# Substitutions in a minibinder against a GAF domain-containing protein

Target, a GAF domain-containing protein: MSKNKYEEVLMKIEKTLKEEKNAWKKLERVCELLREIPHYQWVGFYLVRGEELVLGPFSGEPTEHVRIPFGLGVCGRAAKEKRILVVQDVSKESNYLACSPKVKSEIVLPVFKEGEIIGELDIDSHYLSPFSDEDVSFLEVVAREVSDILYSIWRELHGWGKTSNL

Starting binder: QSSSSSEEAEEAFQKFMDAMFDEYLDRMEALFKLQKKVKKQPGGSESSKKDKAKAEQMEQDLEALFEQMQEERREFAESQ

Computed backbone of the complex, before any changes:
């Protein structure tokens, strides 16, 4: 993957974050822009709600995994372990939630706000071993840049009473 | 008058919003199951056309529900 492609996508993401006003639409467009990278075939955000992940903004084919308990699949494991999981070949993964027979690999990045996990960036690929160190570094930047926006959506799901002293 | 009364209103509102969001998730799951069914059907069949129309209506209803949820939060915030 050309270094220019990651830079181009990042610039488009940063422009969208400044221009779009609606938090949900911002993240939908982030997912669409990330799919301009050829080996990112499905891109979505999940939000933490109690001990499960609920599907937020995404781009790609519909998925049945609208709710994912912590510990289940790559997404649920990443949430439970609170770390990036890079699965270069899902056929070798005993704890995998099959979305589509086309999916061969998955990367999940937890997103944090003030030390608490609030959601995840999840990317499926149709290629084996597609995620390089460059992908990880790039996606870590993206996850950091969207964290406040994902947090605003997270707050809407949880209401102001849980996050406010007022 | 008291902060306790304001806390009760916030808790009641949060329970209302949780229920709306659970309904939203249930509808999203149903929509995605129908869309997958349509994708497996022979193109142009009478069943496929009916299921496509239903999925389109469900998409519109889902968007409307999401917009309603955002409006409910805005109205509650303004009332506090």
């Amino acid at each position: 993957m050309s270094k220019n492609k990651y830079e181009e996508v990042l610039m488009k993401i940063e422009k969208t974050l400044k221009e779009e006003k609606n938090a949900w639409k911002k993240l939908e467009r982030v997912c669409e822009l990330l799919r301009e990278i050829p080996h990112y075939q499905w891109v979505g955000f999940y939000l933490v709600r109690g001990e499960e992940l609920v599907l937020g903004p995404f781009s790609g084919e519909p998925t049945e995994h609208v709710r994912i308990p912590f510990g289940l699949g790559v997404c649920g494991r990443a949430a439970k372990e609170k770390r990036i999981l890079v699965v270069q070949d899902v056929s070798k993964e005993s704890n995998y939630l099959a979305c589509s027979p086309k999916v061969k690999s998955e990367i999940v990045l937890p997103v944090f706000k003030e030390g608490e996990i609030i959601g995840e960036l999840d990317i499926d690929s149709h290629y084996l071993s597609p995620f390089s160190d460059e992908d990880v570094s790039f996606l870590e930047v993206v996850a950091r840049e969207v964290s406040d926006i994902l947090y605003s959506i997270w707050r809407e799901l949880h209401g102001w009473g849980k996050t406010s002293n007022l | 008058q008291s902060s306790s009364s304001s806390e009760e209103a916030e808790e009641a509102f949060q329970k209302f919003m949780d229920a709306m969001f659970d309904e939203y998730l249930d509808r999203m799951e149903a929509l995605f199951k129908l869309q997958k069914k349509v994708k497996k059907q022979p193109g142009g069949s009478e069943s496929s056309k009916k299921d496509k129309a239903k999925a389109e209506q469900m998409e519109q209803d889902l968007e409307a529900l999401f917009e309603q949820m955002q409006e409910e939060r805005r109205e509650f915030a303004e009332s506090q």

All structures and binding outcomes here come from computation, and none has been measured.

## Glu10Leu, Asp18Leu, Phe32Arg

Together, Glu10Leu, Asp18Leu and Phe32Arg are predicted to impair binding severely, and the mutant cannot be placed reliably on the target. All lie in the binder's first helix, where Glu10 has no stable contact and Asp18 hydrogen-bonds through its backbone to target Arg49. Phe32 rests against target Leu55, Phe58, Pro62, Thr63 and Val66. A charge on this largely nonpolar patch is a plausible cause, though it is not tested alone. The starting sequence remains the working design.

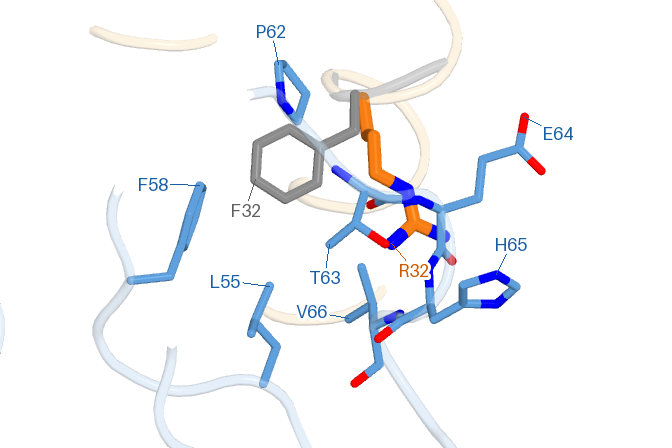
Phe32Arg overlaid on the earlier pose near target Leu55, Phe58, Pro62 and Val66, with the old side chain gray, the new one orange and target residues blue. These views use one predicted model apiece and draw its polar contacts as dashes; the text follows the consensus of the predictions, so the two can differ.

## Phe21Met, Tyr24Asp, Leu25Ala

With Phe21Met, Tyr24Asp and Leu25Ala in the first helix, predicted affinity decreases sharply and no dependable pose emerges. In the working design, Phe21 packs against target Arg49, Val54 and Leu157, and Leu25 against Val54, Val66 and Arg67. Binder Tyr24 has no steady partner. Losing an aromatic ring while shortening a nearby leucine probably strips away useful nonpolar contact. The mutant is dropped.

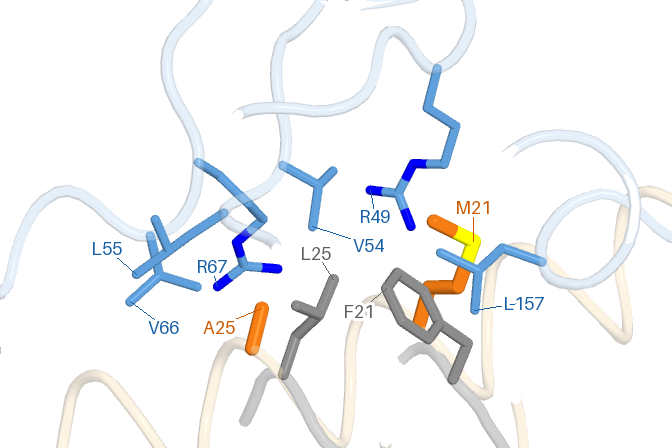
Phe21Met and Leu25Ala with target Arg49, Val54, Val66, Arg67 and Leu157.

## Arg73His

Arg73His leaves predicted binding essentially unchanged. From the binder's second helix, Arg73 hydrogen-bonds to the backbone of target Glu156 and lies against that residue and Trp160. The shorter histidine holds no lasting contact, suggesting that these interactions contribute little. The working design keeps arginine.

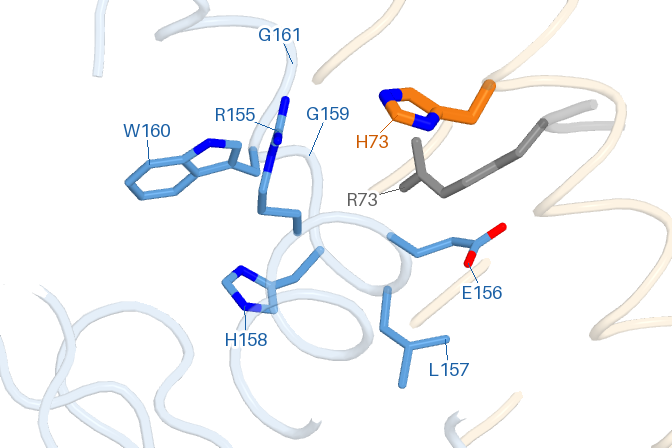
Arg73His beside target Glu156 and Trp160.

## Met28Ser

The Met28Ser mutant is a poorer predicted binder, with an uncertain pose. Met28 extends from the first helix to target Leu55 and Val66. Serine is too short and polar to cover such side chains, so lost hydrophobic packing is the likely cost. Methionine stays.

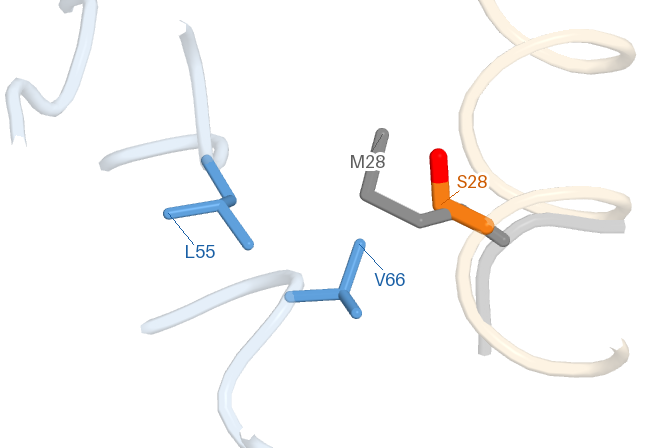
Met28Ser with target Leu55 and Val66.

## Gln14Lys

Predicted affinity is about the same with Gln14Lys. Early in the first helix, Gln14 hydrogen-bonds to the backbone of target Leu157 and Gly159 and touches His158. Lysine keeps none of this, so these bonds appear dispensable, perhaps because water can satisfy the same groups. The substitution is not adopted.

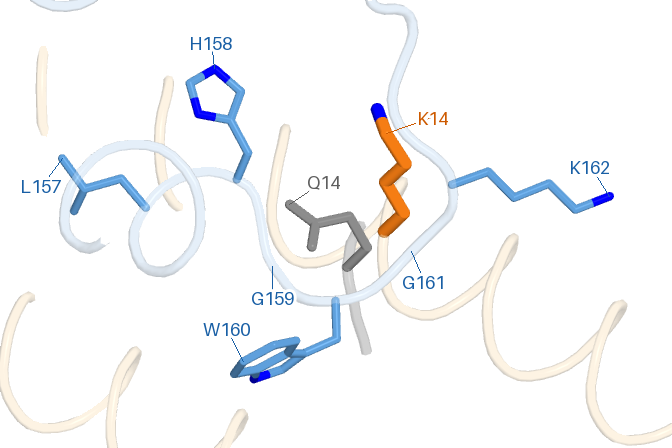
Gln14Lys near target Leu157, His158 and Gly159.

## Asp22Glu, Glu29Asp, Gln35Leu

Combining Asp22Glu, Glu29Asp and Gln35Leu gives a much poorer predicted binder that lacks a reliable pose. Along the first helix, Asp22 forms salt bridges with target Arg49 and Arg67, Glu29 only grazes Glu64, Val66 and Arg67, and Gln35 leans on Pro62. The acid swaps preserve charge but alter reach, which may matter between the arginines, although Gln35Leu could also be responsible. None is kept.

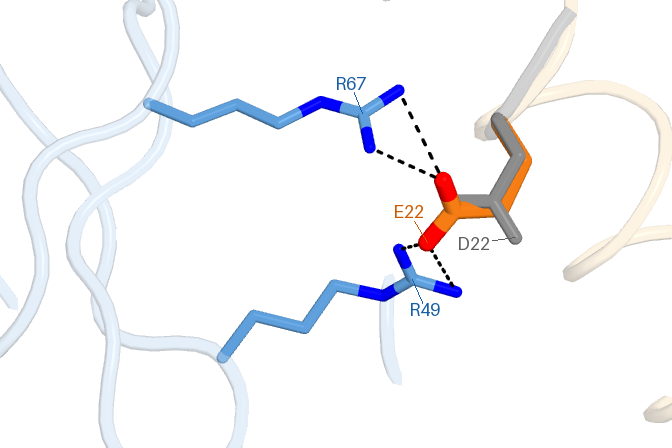
Asp22Glu with target Arg49 and Arg67.

## Glu10Tyr, Asp26Met, Lys39Ile

Glu10Tyr, Asp26Met and Lys39Ile, all in the first helix, are jointly predicted to impair binding greatly, leaving the pose unresolved. Glu10 has no regular contact to lose. Asp26, however, pairs with target Arg67, and Lys39 with target Glu61, despite lying near the like-charged Lys102. Nonpolar replacements cannot form these salt bridges, which may explain the loss. The working design stands.

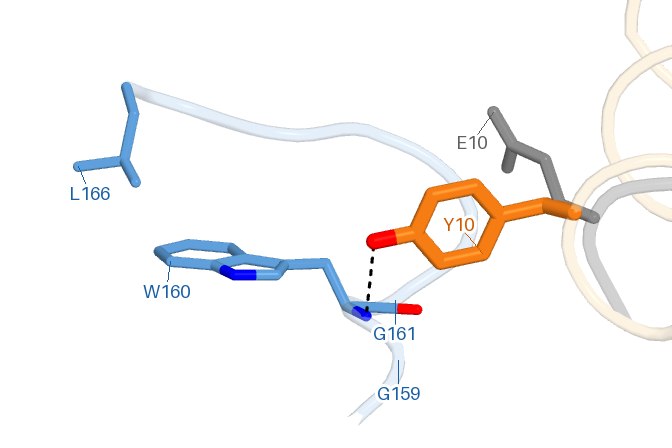
Glu10Tyr near target Gly159, Trp160 and Gly161.

## Lys36Leu, Phe66Tyr, Gln70Ala

With Lys36Leu, Phe66Tyr and Gln70Ala, predicted affinity increases. In the first helix, Lys36 gives up a salt bridge with target Glu64 and a hydrogen bond to the Cys99 backbone, and leucine settles against Pro62 instead. In the second helix, Phe66 had touched target Trp24, whereas the tyrosine hydrogen-bonds to Glu156. Gln70 had only brushed target Asn22, and alanine has no steady contact.

Elsewhere, binder Asp18 gains a salt bridge with target Arg49, while binder Lys39 loses its bridge to Glu61. The new nonpolar contact and the tyrosine hydroxyl could each help, but their effects cannot be separated. This mutant becomes the working design.

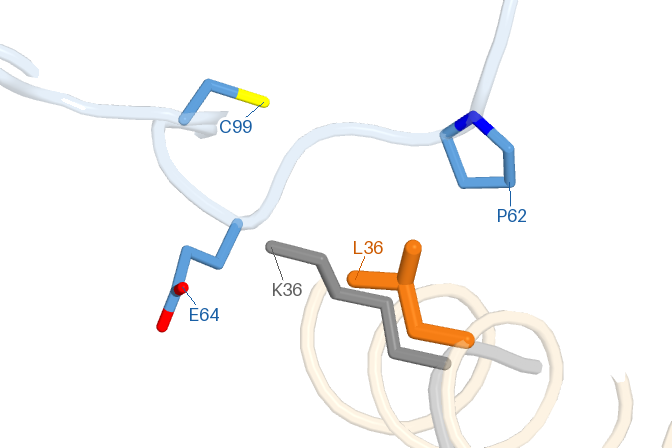
Lys36Leu with target Pro62, Glu64 and Cys99.

## Glu10Lys, Asp22Thr, Lys33Glu

The mutant carrying Glu10Lys, Asp22Thr and Lys33Glu in the first helix is a far poorer predicted binder. Lys10 makes fuller contact with target Trp160, and Glu33 loses the lysine's faint touch on Glu64. Thr22 offers only a hydrogen bond to target Arg49, where aspartate had bridged both Arg49 and Arg67. Binder Phe32 also slips off target Phe58 and Val66. A new bridge from binder Glu29 to Arg67 apparently cannot compensate. Losing Asp22 is a reasonable suspect, and the mutant is set aside.

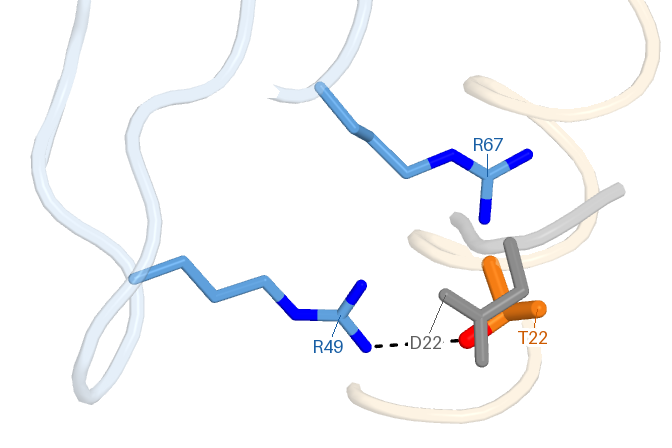
Asp22Thr beside target Arg49 and Arg67.

## Asp22Ser, Leu25Trp, Glu29Gln

Predicted affinity decreases steeply with Asp22Ser, Leu25Trp and Glu29Gln, and the model finds no convincing pose. Serine removes the charge that pairs with target Arg49 and Arg67, while tryptophan adds bulk where leucine fits against Val54, Val66 and Arg67. Glutamine neutralizes Glu29, which rests on target Val66. Lost charge and crowding may both contribute, and nothing is carried forward.

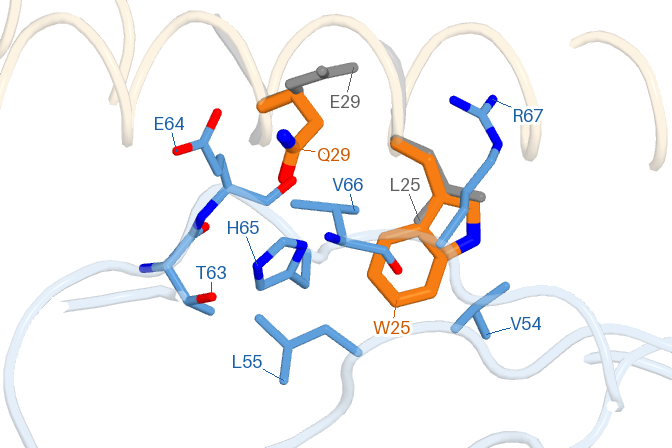
Leu25Trp and Glu29Gln overlaid on the earlier pose, with target Val54, Leu55, Val66 and Arg67.

## Arg73His on the Leu36, Tyr66, Ala70 background

In this setting, too, Arg73His makes no appreciable difference to predicted binding. The histidine gives up target Glu156 but hydrogen-bonds to the backbone of Gly159 and Trp160 and lies against Trp160, as binder Met17 and Met69 now also do. Such rearrangement without benefit suggests a tolerant part of the interface. Arg73 is retained.

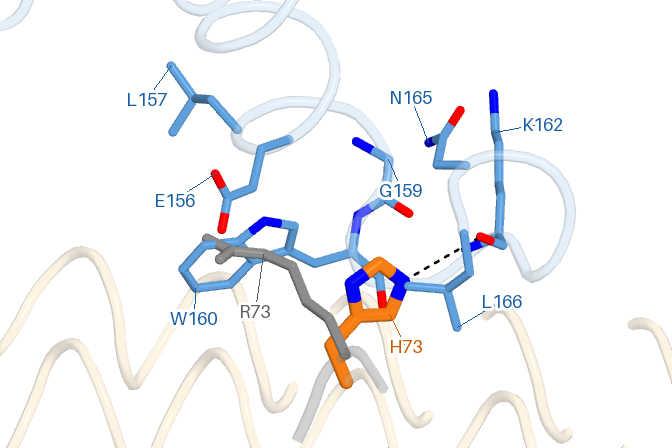
Arg73His with target Glu156, Gly159 and Trp160.

## Asp18Trp

Asp18Trp is predicted to impair binding. The indole packs against target Arg49 and Leu157, replacing the aspartate's salt bridge and backbone hydrogen bond to Arg49. Binder Phe21 also loses touch with that arginine, so the large ring may disturb its neighbor's packing. Binder Lys39 regains target Glu61 and Tyr66 reaches target Trp24, but the mutant is not kept.

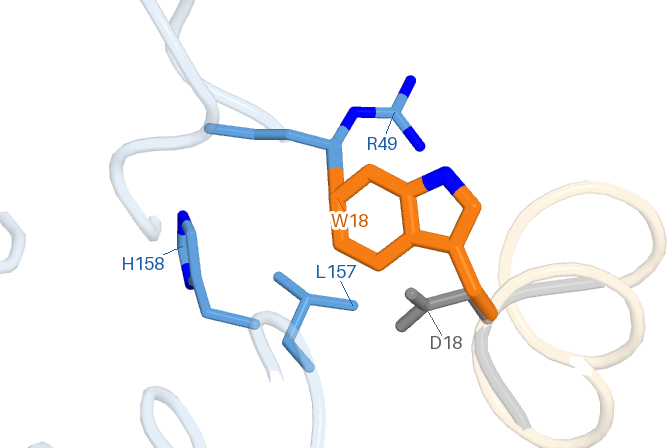
Asp18Trp near target Arg49, Leu157 and His158, with the old binder overlaid on the new pose.

## Leu25Tyr, Glu29His, Gln35Ser

Leu25Tyr, Glu29His and Gln35Ser yield a poorer predicted binder. Tyr25 keeps the leucine's partners and adds target Leu55, including a hydrogen bond to its backbone. His29 touches target Glu64 as well as Val66, and Ser35 stays on Pro62. However, the binder shifts, losing the backbone hydrogen bonds from Asp18 to target Arg49 and from Asp22 to Arg67, along with Asp26's salt bridge to Arg67. Accommodating the larger rings may cost more than their contacts return. The working design is unchanged.

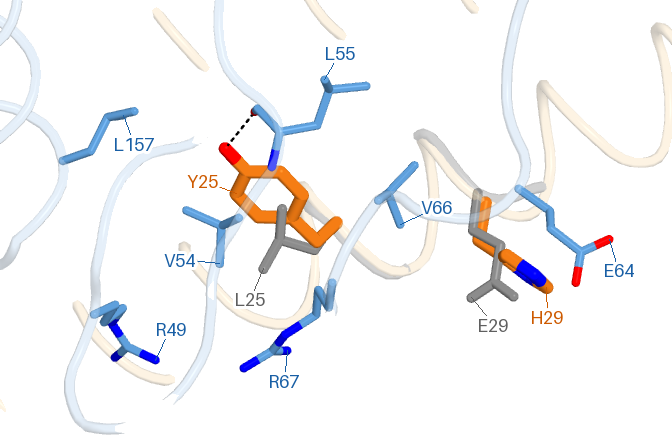
Leu25Tyr and Glu29His with target Val54, Leu55, Glu64, Val66 and Arg67.

## Phe32Met

Phe32Met is predicted to improve binding. Methionine keeps contact with target Phe58, Pro62, Thr63 and Val66, though not Leu55. Binder Glu29 gains a salt bridge with target Arg67 and Tyr66 meets target Trp24, while Leu25 leaves Val66. A flexible side chain that is still nonpolar may let the helix seat better than a rigid ring does. Met32 enters the working design.

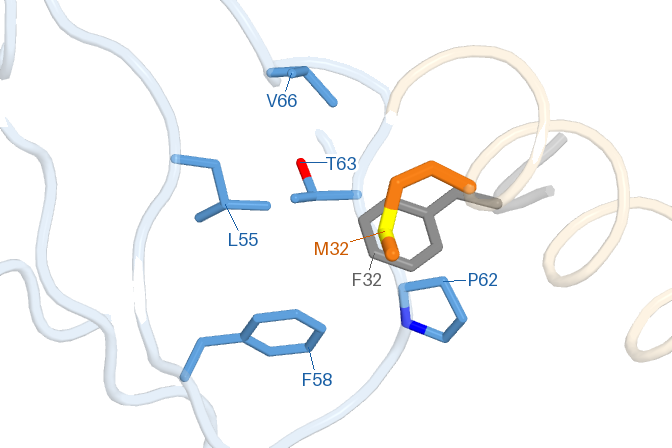
Phe32Met among target Leu55, Phe58, Pro62, Thr63 and Val66.

## Asp18Ser

The Asp18Ser mutant is a comparable predicted binder. Serine preserves the backbone hydrogen bond to target Arg49 and adds one from its side chain, while binder Met32 loses contact with target Val66. Given the tryptophan result, position 18 seems to need a small polar residue more than a negative charge. Aspartate remains.

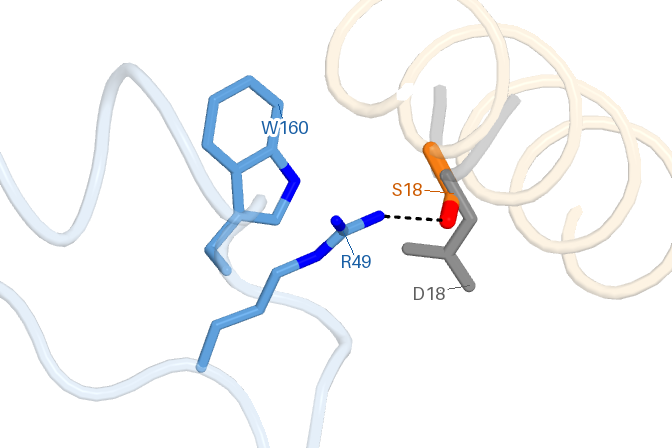
Asp18Ser with target Arg49 and Trp160.

## Asp18Tyr, Leu25Trp, Glu29Gln

With Asp18Tyr, Leu25Trp and Glu29Gln, predicted affinity decreases. Tyr18 keeps the backbone hydrogen bond to target Arg49 and packs against it. Trp25 leaves target Arg67, holds Val54, and reaches Val66, Leu157 and the Leu55 backbone. Gln29 exchanges the Arg67 salt bridge for a hydrogen bond to the target's Glu64 backbone. Binder Phe21 loses target Val54, and Tyr66 loses Leu157. Large rings may again be displacing useful contacts, though the lost charge could matter too. The mutant is discarded.

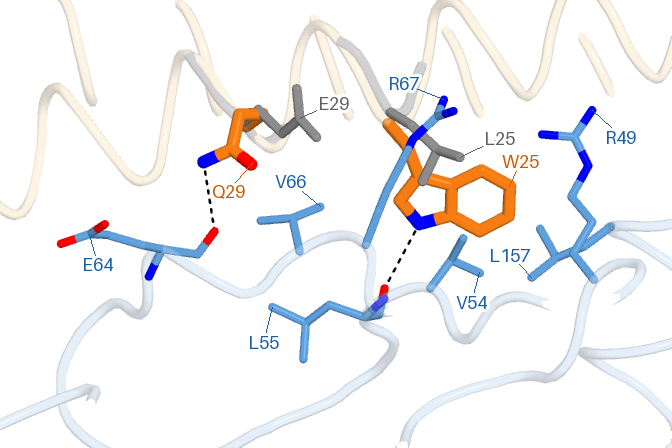
Leu25Trp and Glu29Gln with target Val54, Leu55, Glu64, Val66, Arg67 and Leu157.

## Leu25Ile

Leu25Ile gives a better predicted binder. Isoleucine retains target Val54 and Arg67 and also reaches Arg49. Binder Glu67 gains a hydrogen bond to target Asn22, while Phe21 loses Val54 and Tyr66 loses its hydrogen bond to Glu156. Branching closer to the backbone may fit this surface better without adding bulk, although these mixed changes do not fully explain the gain. The substitution joins the working design.

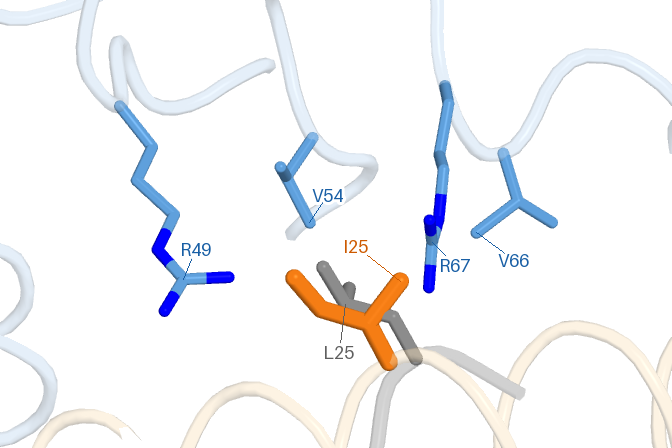
Leu25Ile with target Arg49, Val54, Val66 and Arg67.

## The final design

The best design carries Leu25Ile, Phe32Met, Lys36Leu, Phe66Tyr and Gln70Ala. It is a far better predicted binder than the start, and its interface is modelled with confidence.

Final sequence: QSSSSSEEAEEAFQKFMDAMFDEYIDRMEALMKLQLKVKKQPGGSESSKKDKAKAEQMEQDLEALYEQMAEERREFAESQ

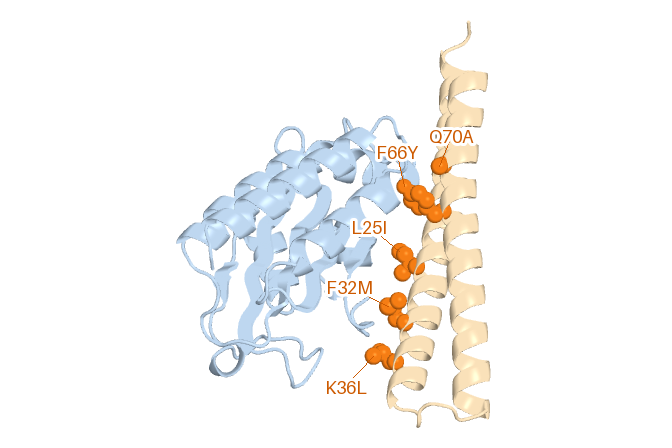
The final complex, with the target pale blue, the binder pale orange and side chains that differ from the start as orange spheres.

## What the target wants from a binder

The predictions favor a first helix with a stripe of mostly medium-sized nonpolar residues: isoleucine at 25 against target Val54, methionine at 28 against Val66, and methionine at 32 against Phe58, Pro62, Thr63 and Val66. Single substitutions support each of these. Binder Phe21 on target Leu157 and Leu36 on Pro62 extend the stripe, and Tyr66 in the second helix covers target Trp24, Glu156 and Leu157, but these positions were only changed in combinations.

Alongside the stripe, the models favor acids facing the target's arginines: Asp22 for Arg49, and Asp26 and Glu29 for Arg67. Every mutant that alters one has lower predicted affinity, even with charge preserved, though all carry other substitutions. Binder position 18 suits a small polar residue, while 14 and 73 tolerate the replacements tried.

The predictions argue against a small polar residue at 28 and tryptophan at 18 and, less directly, against a charge at 32 and either alanine or a large aromatic at 25. Extra contacts alone are a poor guide, since bulky side chains here often gain them while their neighbors lose others.